Substitutions in an antibody Fv against a bacterial Fido domain-containing protein

The target is a bacterial Fido domain-containing protein: MTRYLTPEQVLFIHSRLVQETGGAYGIRDLSMLLSALGRPQATFDGNELYGDIFSKAAALMDSLIRNHPFLDGNKRAAVTAAALFLRMNGYVLLVPNEEMVRFTLACAQSQAVLEEITAWFQRFCSPL

The starting Fv, numbered sequentially along each chain, is: VH: QVQLQQSGPRLVRPSQTLSLTCAISGDSITSENSLWSWIRQSPSRGLEWLGRTSFFNGIINKYAVSVESRITVNPDTSRNQFTLQLNSVTPEDTALYYCARSRVTLFKIHGLKYWGQGTLVTVSS VL: QSALTQPASVSGSPGQSITISCTGTSSDIGGYDIVHWYQQHPDKAPKVLLYEYSKRASGVSSRFSGSKSGNTASLTISGLQAEDQADYHCQSLGYKTPFVFGGGTKLTVL

The two are predicted to dock like this:
């Protein structure tokens, strides 16, 4: 059974990231946050739109980056939330810091489509 | 602090099941940040990780491909211990067996900080 | 590919510095920053020395240091002492096996 993030978990992640790295606390758009967190569970005609853990993580990361729900730290919050989602579902994201920064920036610049984000998670996740 | 104490037979006949126990003190086997592993050591192969059990949103087990068809690692929460079962052993399974503990964090799997004392298991007729 | 390559043995005299290499592939050492080093004295379990290729475990002397370049991690022991005579193992994360070990290096202090 897939475990999904709650808004409380993501808000906690965001507050800790801003505390550590600086920037403005706070939510720019709560409805955009809730929309992003709901995206991995999206269905069409009773079927899940994202059928595996890696595509769900990709949808989460992409949606948090694109929806821009926080004042600051949206990129870092997105990759950290995806990592926590993966951890809750039996995977650990093991990626060099330089590659994490590179790819997260590529996602923010619309330089990675969803299939590429899914493949990136497939490449850098290890089962627990 | 954390201590691992091993027990089990030191001689096993070919085709039988090798079974070892690792008792944990100083922490709970259900600690969500812990990976509880079995490793063996032989002169020809050096250190070889065999498998692990962990508790994160339920029991999660992982086994090395080389032994995955023969191995089971079983946690026992009531006794705060975990076991290794390796089926259909051959003399090539003769080795010094260790249990060990490592931590896992959001982005990292940490090193094996705590080790049992080791159990030399000989597989011979 | 399933194992990391270490020299079988290394020797040095007291006071000298020695380096033990650990070479893997882009699928383990080259792809991840998770390289750990263990010291093992005769008849004892391994003891973690370095984690994340360069970070010393608690209580480990500053004489032990580590680095990584490409697919190779290195353990350096400066100011060799008799008690450094031991086996040294590197360990990294493999693609499908979370703990990939090297073959081990026997250090002899002359």
């Amino acid at each position: 059974m897939t475990r999904y993030l709650t808004p409380e978990q993501v808000l906690f992640i965001h507050s800790r990231l801003v505390q550590e790295t600086g920037g403005a606390y706070g939510i720019r758009d709560l409805s955009m946050l809730l929309s992003a967190l709901g995206r991995p569970q999206a269905t069409f005609d009773g079927n899940e739109l994202y059928g595996d853990i890696f595509s769900k993580a990709a949808a989460l990361m992409d949606s948090l980056i694109r929806n821009h729900p926080f004042l600051d730290g949206n990129k870092r919050a997105a990759v950290t939330a995806a990592a926590l989602f993966l951890r809750m579902n039996g995977y650990v994201l093991l990626v060099p810091n330089e590659e994490m920064v590179r790819f997260t920036l590529a996602c923010a610049q619309s330089q990675a489509v969803l299939e590429e984000i899914t493949a990136w998670f497939q490449r850098f996740c290890s089962p627990l | 602090q954390v201590q691992l104490q091993q027990s089990g037979p030191r001689l096993v006949r070919p085709s039988q099941t090798l079974s070892l126990t690792c008792a944990i003190s100083g922490d709970s086997i259900t600690s969500e940040n812990s990976l509880w592993s079995w490793i063996r050591q032989s002169p020809s192969r050096g250190l070889e990780w065999l498998g692990r059990t962990s508790f994160f949103n339920g029991i999660i087990n992982k086994y090395a491909v080389s032994v995955e068809s023969r191995i089971t690692v079983n946690p026992d929460t009531s006794r705060n211990q975990f076991t290794l079962q390796l089926n259909s052993v051959t003399p090539e399974d003769t080795a010094l067996y260790y249990c060990a503990r490592s931590r896992v964090t959001l982005f990292k799997i940490h090193g094996l900080k705590y080790w049992g004392q080791g159990t030399l298991v000989t597989v011979s007729s | 590919q399933s194992a990391l390559t270490q020299p079988a043995s290394v020797s040095g005299s007291p006071g000298q510095s020695i380096t033990i290499s650990c070479t893997g592939t882009s699928s383990d050492i080259g792809g991840y920053d998770i390289v750990h080093w263990y010291q093992q004295h005769p008849d004892k379990a391994p003891k973690v020395l370095l984690y994340e290729y360069s970070k010393r475990a608690s209580g480990v002397s500053s004489r032990f240091s580590g680095s990584k370049s490409g697919n190779t991690a290195s353990l350096t022991i400066s100011g060799l002492q008799a008690e450094d005579q031991a086996d040294y193992h590197c360990q990294s994360l493999g693609y499908k096996t979370p703990f990939v070990f090297g073959g081990g290096t026997k250090l002899t202090v002359l």

All structures and binding effects described here come from computation, not experiment.

1. Here heavy-chain Ile60 to Leu and Phe107 to His, with light-chain Gly31 to Ala, sharply lower predicted binding. In the starting design, Phe107 rests against target Ala83, Leu93 and Met100, and Ile60 against target Leu128. A polar histidine may suit that hydrophobic patch poorly, but the variant cannot be placed reliably. The starting design remains the baseline.

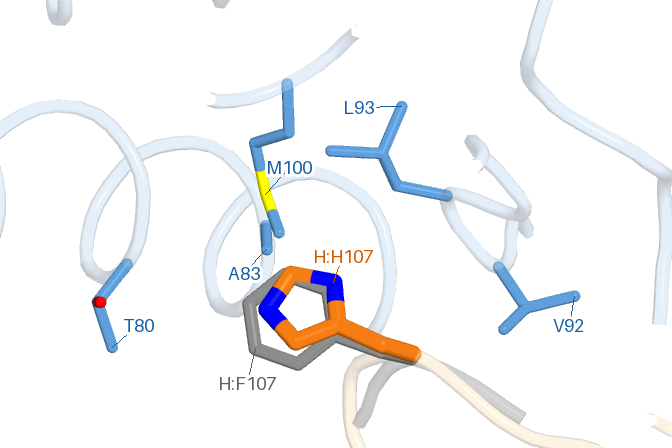
Heavy-chain Phe107 to His, with the old side chain gray, the new one orange, and target residues including Ala83, Leu93 and Met100 blue. Dashes in these pictures mark polar contacts in a single prediction; only those that persist from model to model count as bonds in the text.

2. After heavy-chain Ile29 to Val and Phe56 to Val, with light-chain Gly31 to Arg and Lys96 to Gly, predicted affinity is much higher. Where Gly31 only grazed the target, the long Arg31 hydrogen-bonds to the backbone of target Arg123, a plausible but unisolated contribution. Val56 trades target Met88 for Leu128, Gly96 brushes target Pro127, and Val29 makes no lasting contact. This variant becomes the baseline.

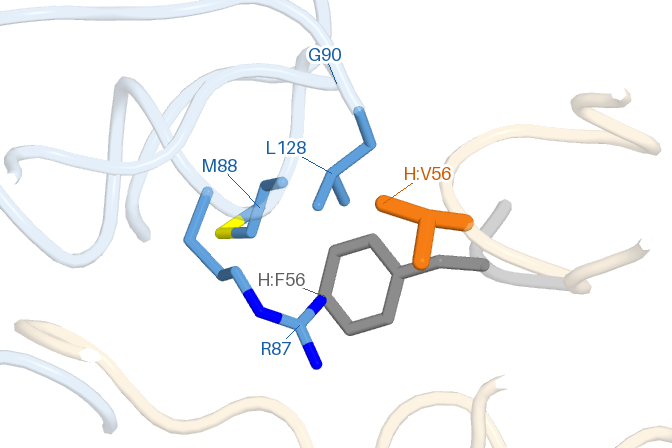
Heavy-chain Phe56 to Val beside target Arg87, Met88 and Leu128.

3. Heavy-chain Glu32 to Lys and Thr105 to Trp, with light-chain Arg31 to Glu, are expected to lower affinity greatly. Lys32 loses the salt bridge to target Arg3, and Trp105 scarcely meets the target. Glu31 exchanges the hydrogen bond to the backbone of target Arg123 for a salt bridge with that residue, which apparently cannot offset the other changes.

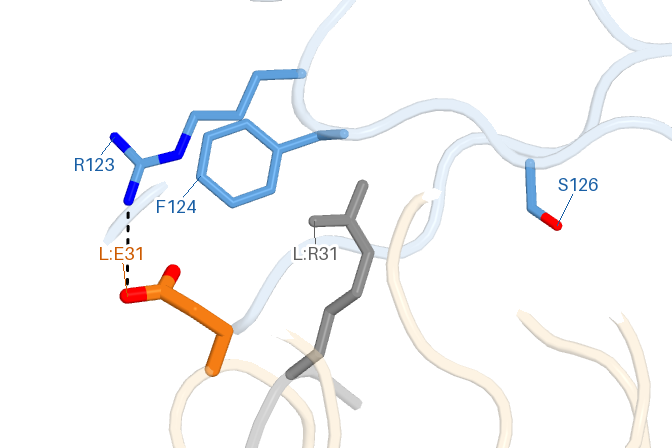
Light-chain Arg31 to Glu beside target Arg123, Phe124 and Ser126.

4. The variant with heavy-chain Ser31 to Asn, Ser54 to Leu and Val56 to Phe is predicted to bind more strongly. Unlike serine, Leu54 reaches target Leu128, while the restored Phe56 leaves that residue and again spans target Arg87 and Met88. Asn31 makes no stable contact. Covering both hydrophobic target side chains at once may explain the gain, and all three substitutions enter the baseline.

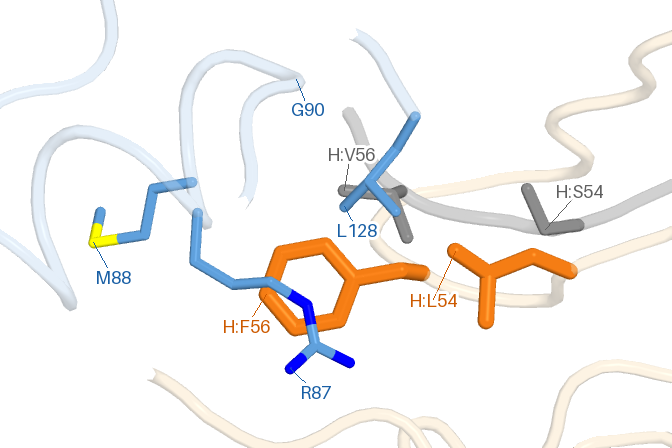
Heavy-chain Val56 to Phe and Ser54 to Leu beside target Arg87, Met88 and Leu128.

5. The binder with heavy-chain Leu54 to Glu, Val104 to Asp and Lys108 to Gly is predicted to fall far below the baseline, and no dependable pose emerges. Leu54 had covered target Leu128, and Val104 target Arg87 and Val92, whereas Lys108 was peripheral. Burying carboxylates against nonpolar side chains is probably costly, even with an arginine nearby.

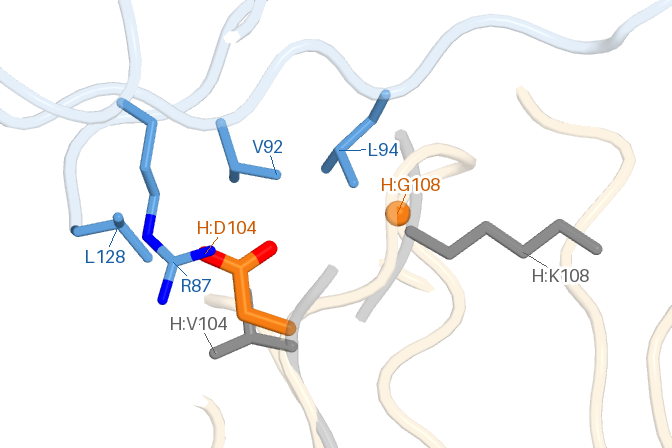
Heavy-chain Val104 to Asp and Lys108 to Gly, overlaid on the baseline pose near target Arg87, Val92 and Leu94.

6. Compared with the baseline, heavy-chain Glu32 to His, Asn33 to Gln and Thr105 to Lys, with light-chain Arg31 to Trp, produce far looser predicted binding. Glu32 and Asn33 had hydrogen-bonded to target Arg87, and Arg31 to the backbone of target Gln122 and Arg123. The replacements may disrupt these bonds, although the variant's placement is uncertain.

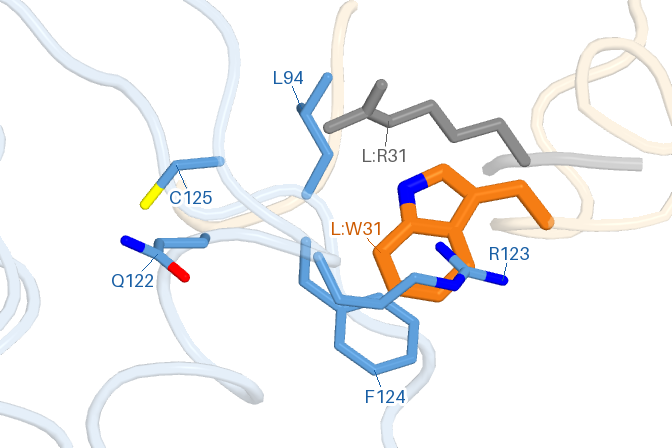
Light-chain Arg31 to Trp, overlaid on the baseline pose near target Gln122, Arg123 and Phe124.

7. Here heavy-chain Leu106 to Ile, with light-chain Gly94 to Tyr and Tyr95 to Arg, lowers computed binding. Ile106 keeps the packing on target Ala83, Leu84 and Arg87 and adds a backbone hydrogen bond to target Leu93. However, Tyr94 finds no partner, Arg95 gives up target Ser126 and Pro127, and heavy-chain Asn57 releases target Arg3. No single loss clearly accounts for the decline.

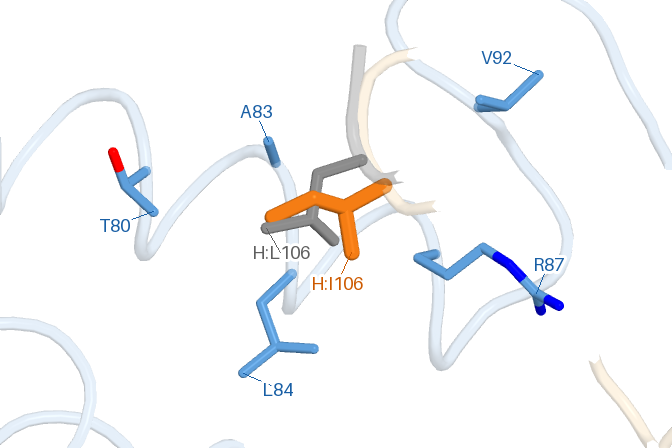
Heavy-chain Leu106 to Ile beside target Ala83, Leu84 and Arg87.

8. After heavy-chain Ser34 to Val and Val104 to Ile, with light-chain Asp28 to Asn and Tyr95 to Thr, predicted affinity is about the same. Ile104, branched and nonpolar like valine, preserves packing on target Arg87 and Val92. Val34, Asn28 and Thr95 make no persistent contact, so losing Tyr95 seems tolerable here, perhaps offset by new packing on target Thr80 and Leu128. The baseline is retained.

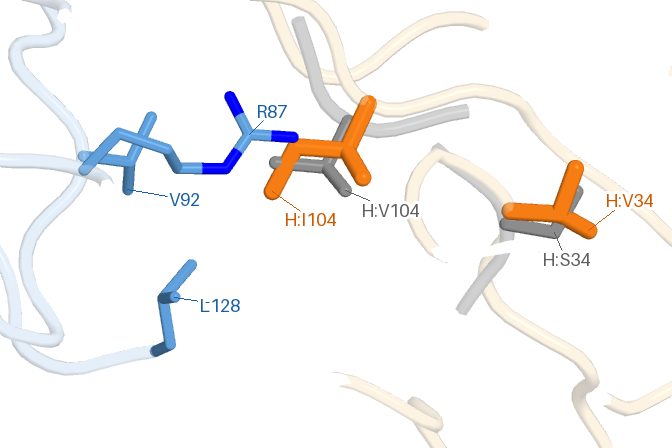
Heavy-chain Val104 to Ile and Ser34 to Val, with target Arg87, Val92 and Leu128.

9. Heavy-chain Asn33 to Asp and Asn57 to Leu, with light-chain Tyr95 to Ile and Gly96 to Asn, are expected to reduce affinity substantially. In the baseline, Asn33, Asn57 and the Gly96 backbone hydrogen-bond to target Arg87, Arg3 and Ser126, respectively. Disturbing these together may be responsible, but there is no reliable complex to confirm it.

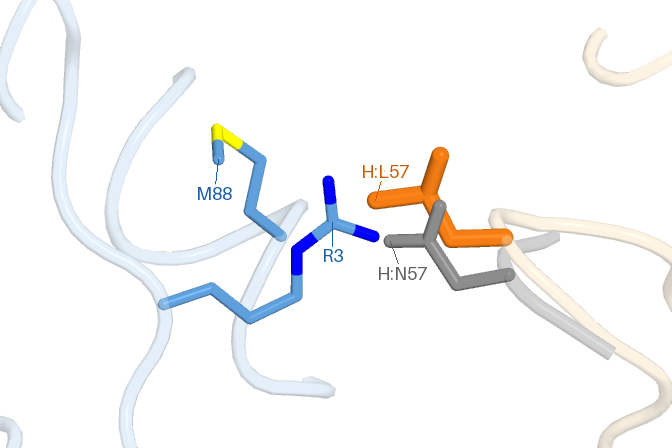
Heavy-chain Asn57 to Leu, overlaid on the baseline pose near target Arg3 and Met88.

10. The variant with heavy-chain Ile60 to Leu and light-chain Tyr32 to Phe, Tyr95 to Thr and Gly96 to Tyr is expected to bind much less strongly. Phe32 still lies against target Leu94 and Phe124 but, lacking a hydroxyl, loses the hydrogen bond to the target Cys125 backbone. Tyr96 loses the bond to target Ser126, and Thr95 only skims target Pro127. New packing by Leu60 on target Arg3 and Met88 seems insufficient compensation.

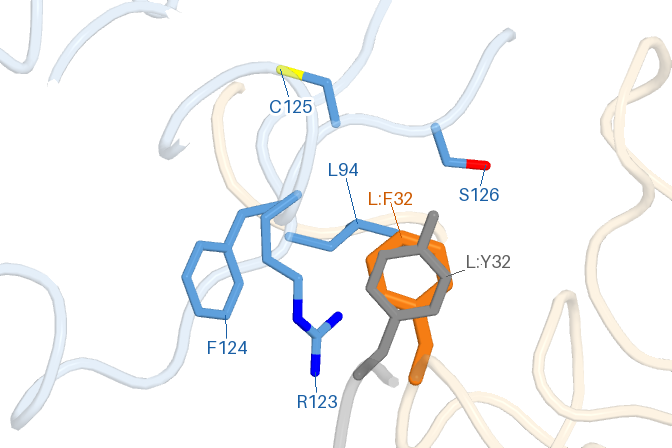
Light-chain Tyr32 to Phe beside target Leu94, Phe124 and Cys125.

11. The binder with heavy-chain Thr105 to Glu and Phe107 to Leu, plus light-chain Tyr95 to Leu and Gly96 to Ala, is predicted to underperform the baseline by a wide margin. Its binding geometry is unresolved. Leucine may not fill the space Phe107 occupied against target Ala83, Leu93 and Met100, and the light-chain substitutions may unsettle contacts at target Ser126.

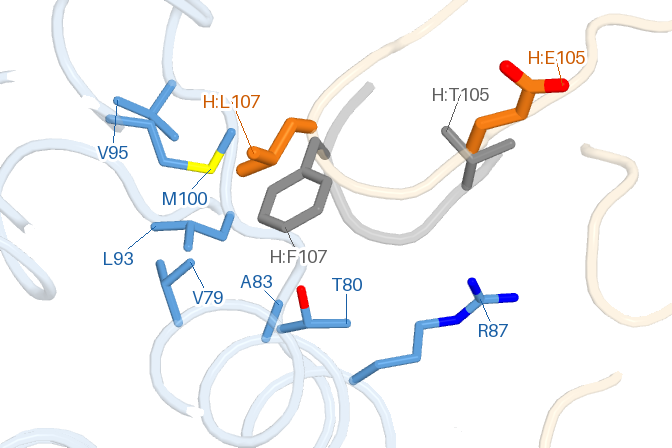
Heavy-chain Phe107 to Leu and Thr105 to Glu, overlaid on the baseline pose near target Ala83, Arg87, Leu93 and Met100.

12. Relative to the baseline, heavy-chain Asn33 to Tyr, Leu54 to Ile and Phe107 to Ile, with light-chain Tyr32 to Phe, give much looser modelled binding. Ile107 merely grazes the patch that phenylalanine covered, and Ile54 loses target Leu128, suggesting that shape matters as well as hydrophobicity. Tyr33 and Phe32 also forfeit the hydrogen bonds to target Arg87 and Cys125.

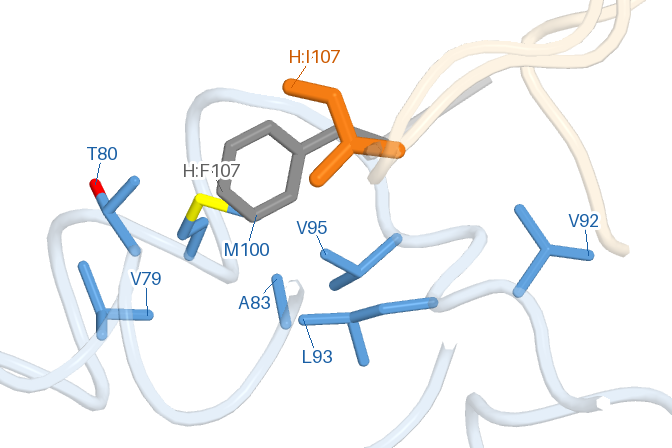
Heavy-chain Phe107 to Ile beside target Ala83, Leu93 and Met100.

13. Here heavy-chain Asn57 to Asp and Ile109 to Leu, with light-chain Arg31 to Ser and Tyr95 to Val, greatly lower predicted binding. Asp57 gains a salt bridge with target Arg3, but the pose shifts. Leu109 loses target Val92, the short Ser31 misses target Gln122 and Arg123, and Val95 disengages. These losses probably outweigh the new charge pair.

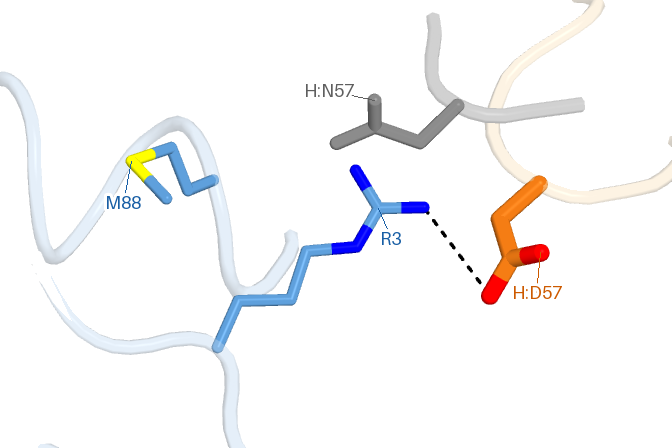
Heavy-chain Asn57 to Asp beside target Arg3 and Met88.

14. After heavy-chain Asn57 to Leu and Val104 to Ile, with light-chain Gly94 to Asp and Tyr95 to Ile, computed affinity is lower. Leu57 adds packing on target Met88 but loses the hydrogen bond to target Arg3. Ile104 loses target Val92, and Asp94 and Ile95 make only glancing contact. Hydrogen bonds lost elsewhere, at target Arg87 and Gln122, may also contribute.

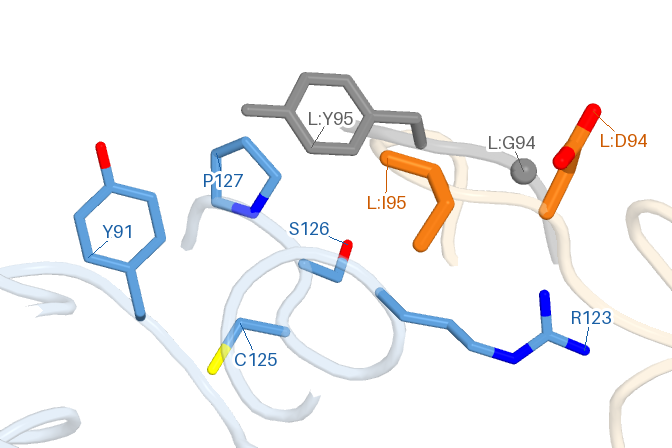
Light-chain Tyr95 to Ile and Gly94 to Asp beside target Cys125, Ser126 and Pro127.

15. Heavy-chain Arg103 to Glu and Val104 to Ile, with light-chain Asp28 to Asn and Ile34 to Ser, are expected to leave affinity essentially intact. Ile104 retains target Arg87 and Val92. The other positions have no lasting target contact before or after, which may explain why even a charge reversal is tolerated. The baseline stays unchanged.

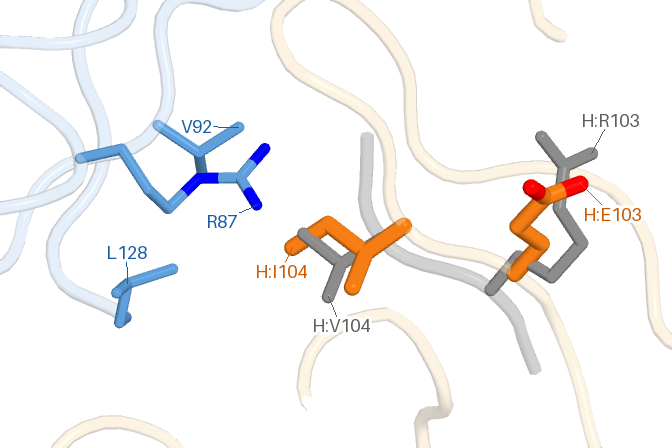
Heavy-chain Val104 to Ile and Arg103 to Glu, with target Arg87, Val92 and Leu128.

16. The variant with heavy-chain Arg52 to Trp, Val104 to Trp and Thr105 to Glu is predicted to bind far less strongly. Arg52 had hydrogen-bonded to the backbone of target Leu128, and Val104 had fitted against target Arg87 and Val92. Tryptophan may be too bulky at these sites, though no trustworthy pose is available to show a clash.

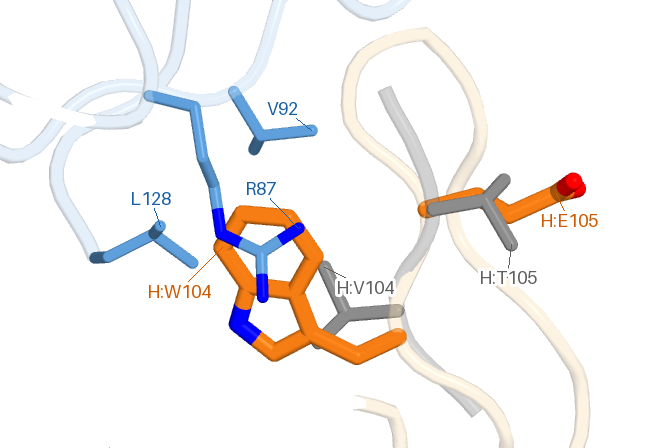
Heavy-chain Val104 to Trp and Thr105 to Glu, overlaid on the baseline pose near target Arg87, Val92 and Leu128.

17. The binder with heavy-chain Val29 to Ile, Asn33 to Asp and Asn57 to Leu, plus light-chain Leu93 to Gln, is predicted to fall far short of the baseline. Despite its complementary charge, Asp33 loses the hydrogen bond to target Arg87, a possible cause. Leu57 bonds to target Arg3 only through its backbone and leans on target Met88. Gln93 keeps target Leu94 and adds Ser126, while Ile29 stays unengaged.

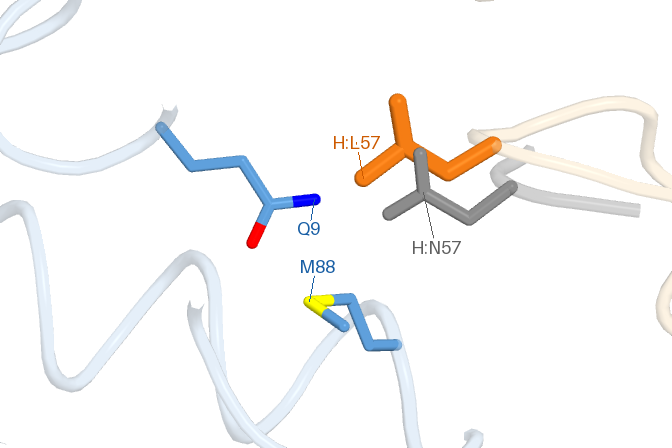
Heavy-chain Asn57 to Leu, with the baseline binder overlaid on the variant's pose near target Gln9 and Met88.

The best design is variant 4, which is predicted to bind far better than the start and has a confidently modelled interface. It carries heavy-chain Ile29 to Val, Ser31 to Asn and Ser54 to Leu, and light-chain Gly31 to Arg and Lys96 to Gly.

Its sequence is: VH: QVQLQQSGPRLVRPSQTLSLTCAISGDSVTNENSLWSWIRQSPSRGLEWLGRTLFFNGIINKYAVSVESRITVNPDTSRNQFTLQLNSVTPEDTALYYCARSRVTLFKIHGLKYWGQGTLVTVSS VL: QSALTQPASVSGSPGQSITISCTGTSSDIGRYDIVHWYQQHPDKAPKVLLYEYSKRASGVSSRFSGSKSGNTASLTISGLQAEDQADYHCQSLGYGTPFVFGGGTKLTVL

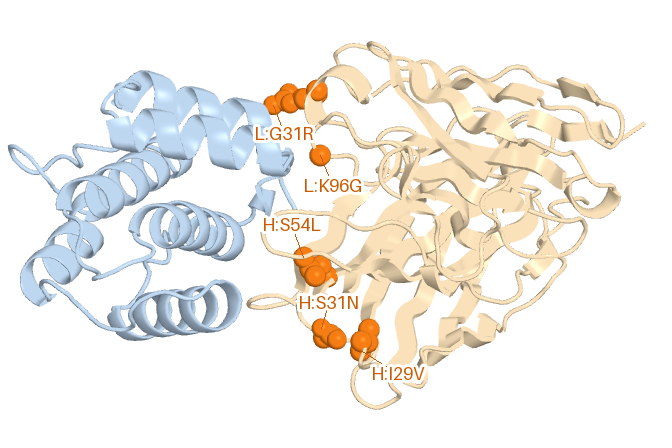
The final complex, with the target pale blue, the binder pale orange, and side chains that differ from the start as orange spheres.

Because substitutions always come in groups, the preference at each position is an inference. The predictions favor a hydrophobic heavy-chain core: aromatic Phe107 on target Ala83, Leu93 and Met100, Leu106 on the target helix around Leu84, and Ile109 on target Val92 and Leu94. Heavy-chain position 104 suits valine or isoleucine against target Arg87 and Val92, while Leu54 and Phe56 together cover target Leu128 and Met88.

Around this core, the predictions favor hydrogen bonds from heavy-chain Asn33 and Asn57 to target Arg87 and Arg3. The target segment from Gln122 to Ser126 is best served by a long donor, a hydroxyl-bearing ring and a flexible backbone, supplied by light-chain Arg31, Tyr32 and Gly96. Light-chain Tyr95 appears less essential. The predictions disfavor smaller replacements for heavy-chain Phe107, charged or bulky residues at heavy-chain positions 104 and 105, and sacrificing existing hydrogen bonds and packing for a new salt bridge.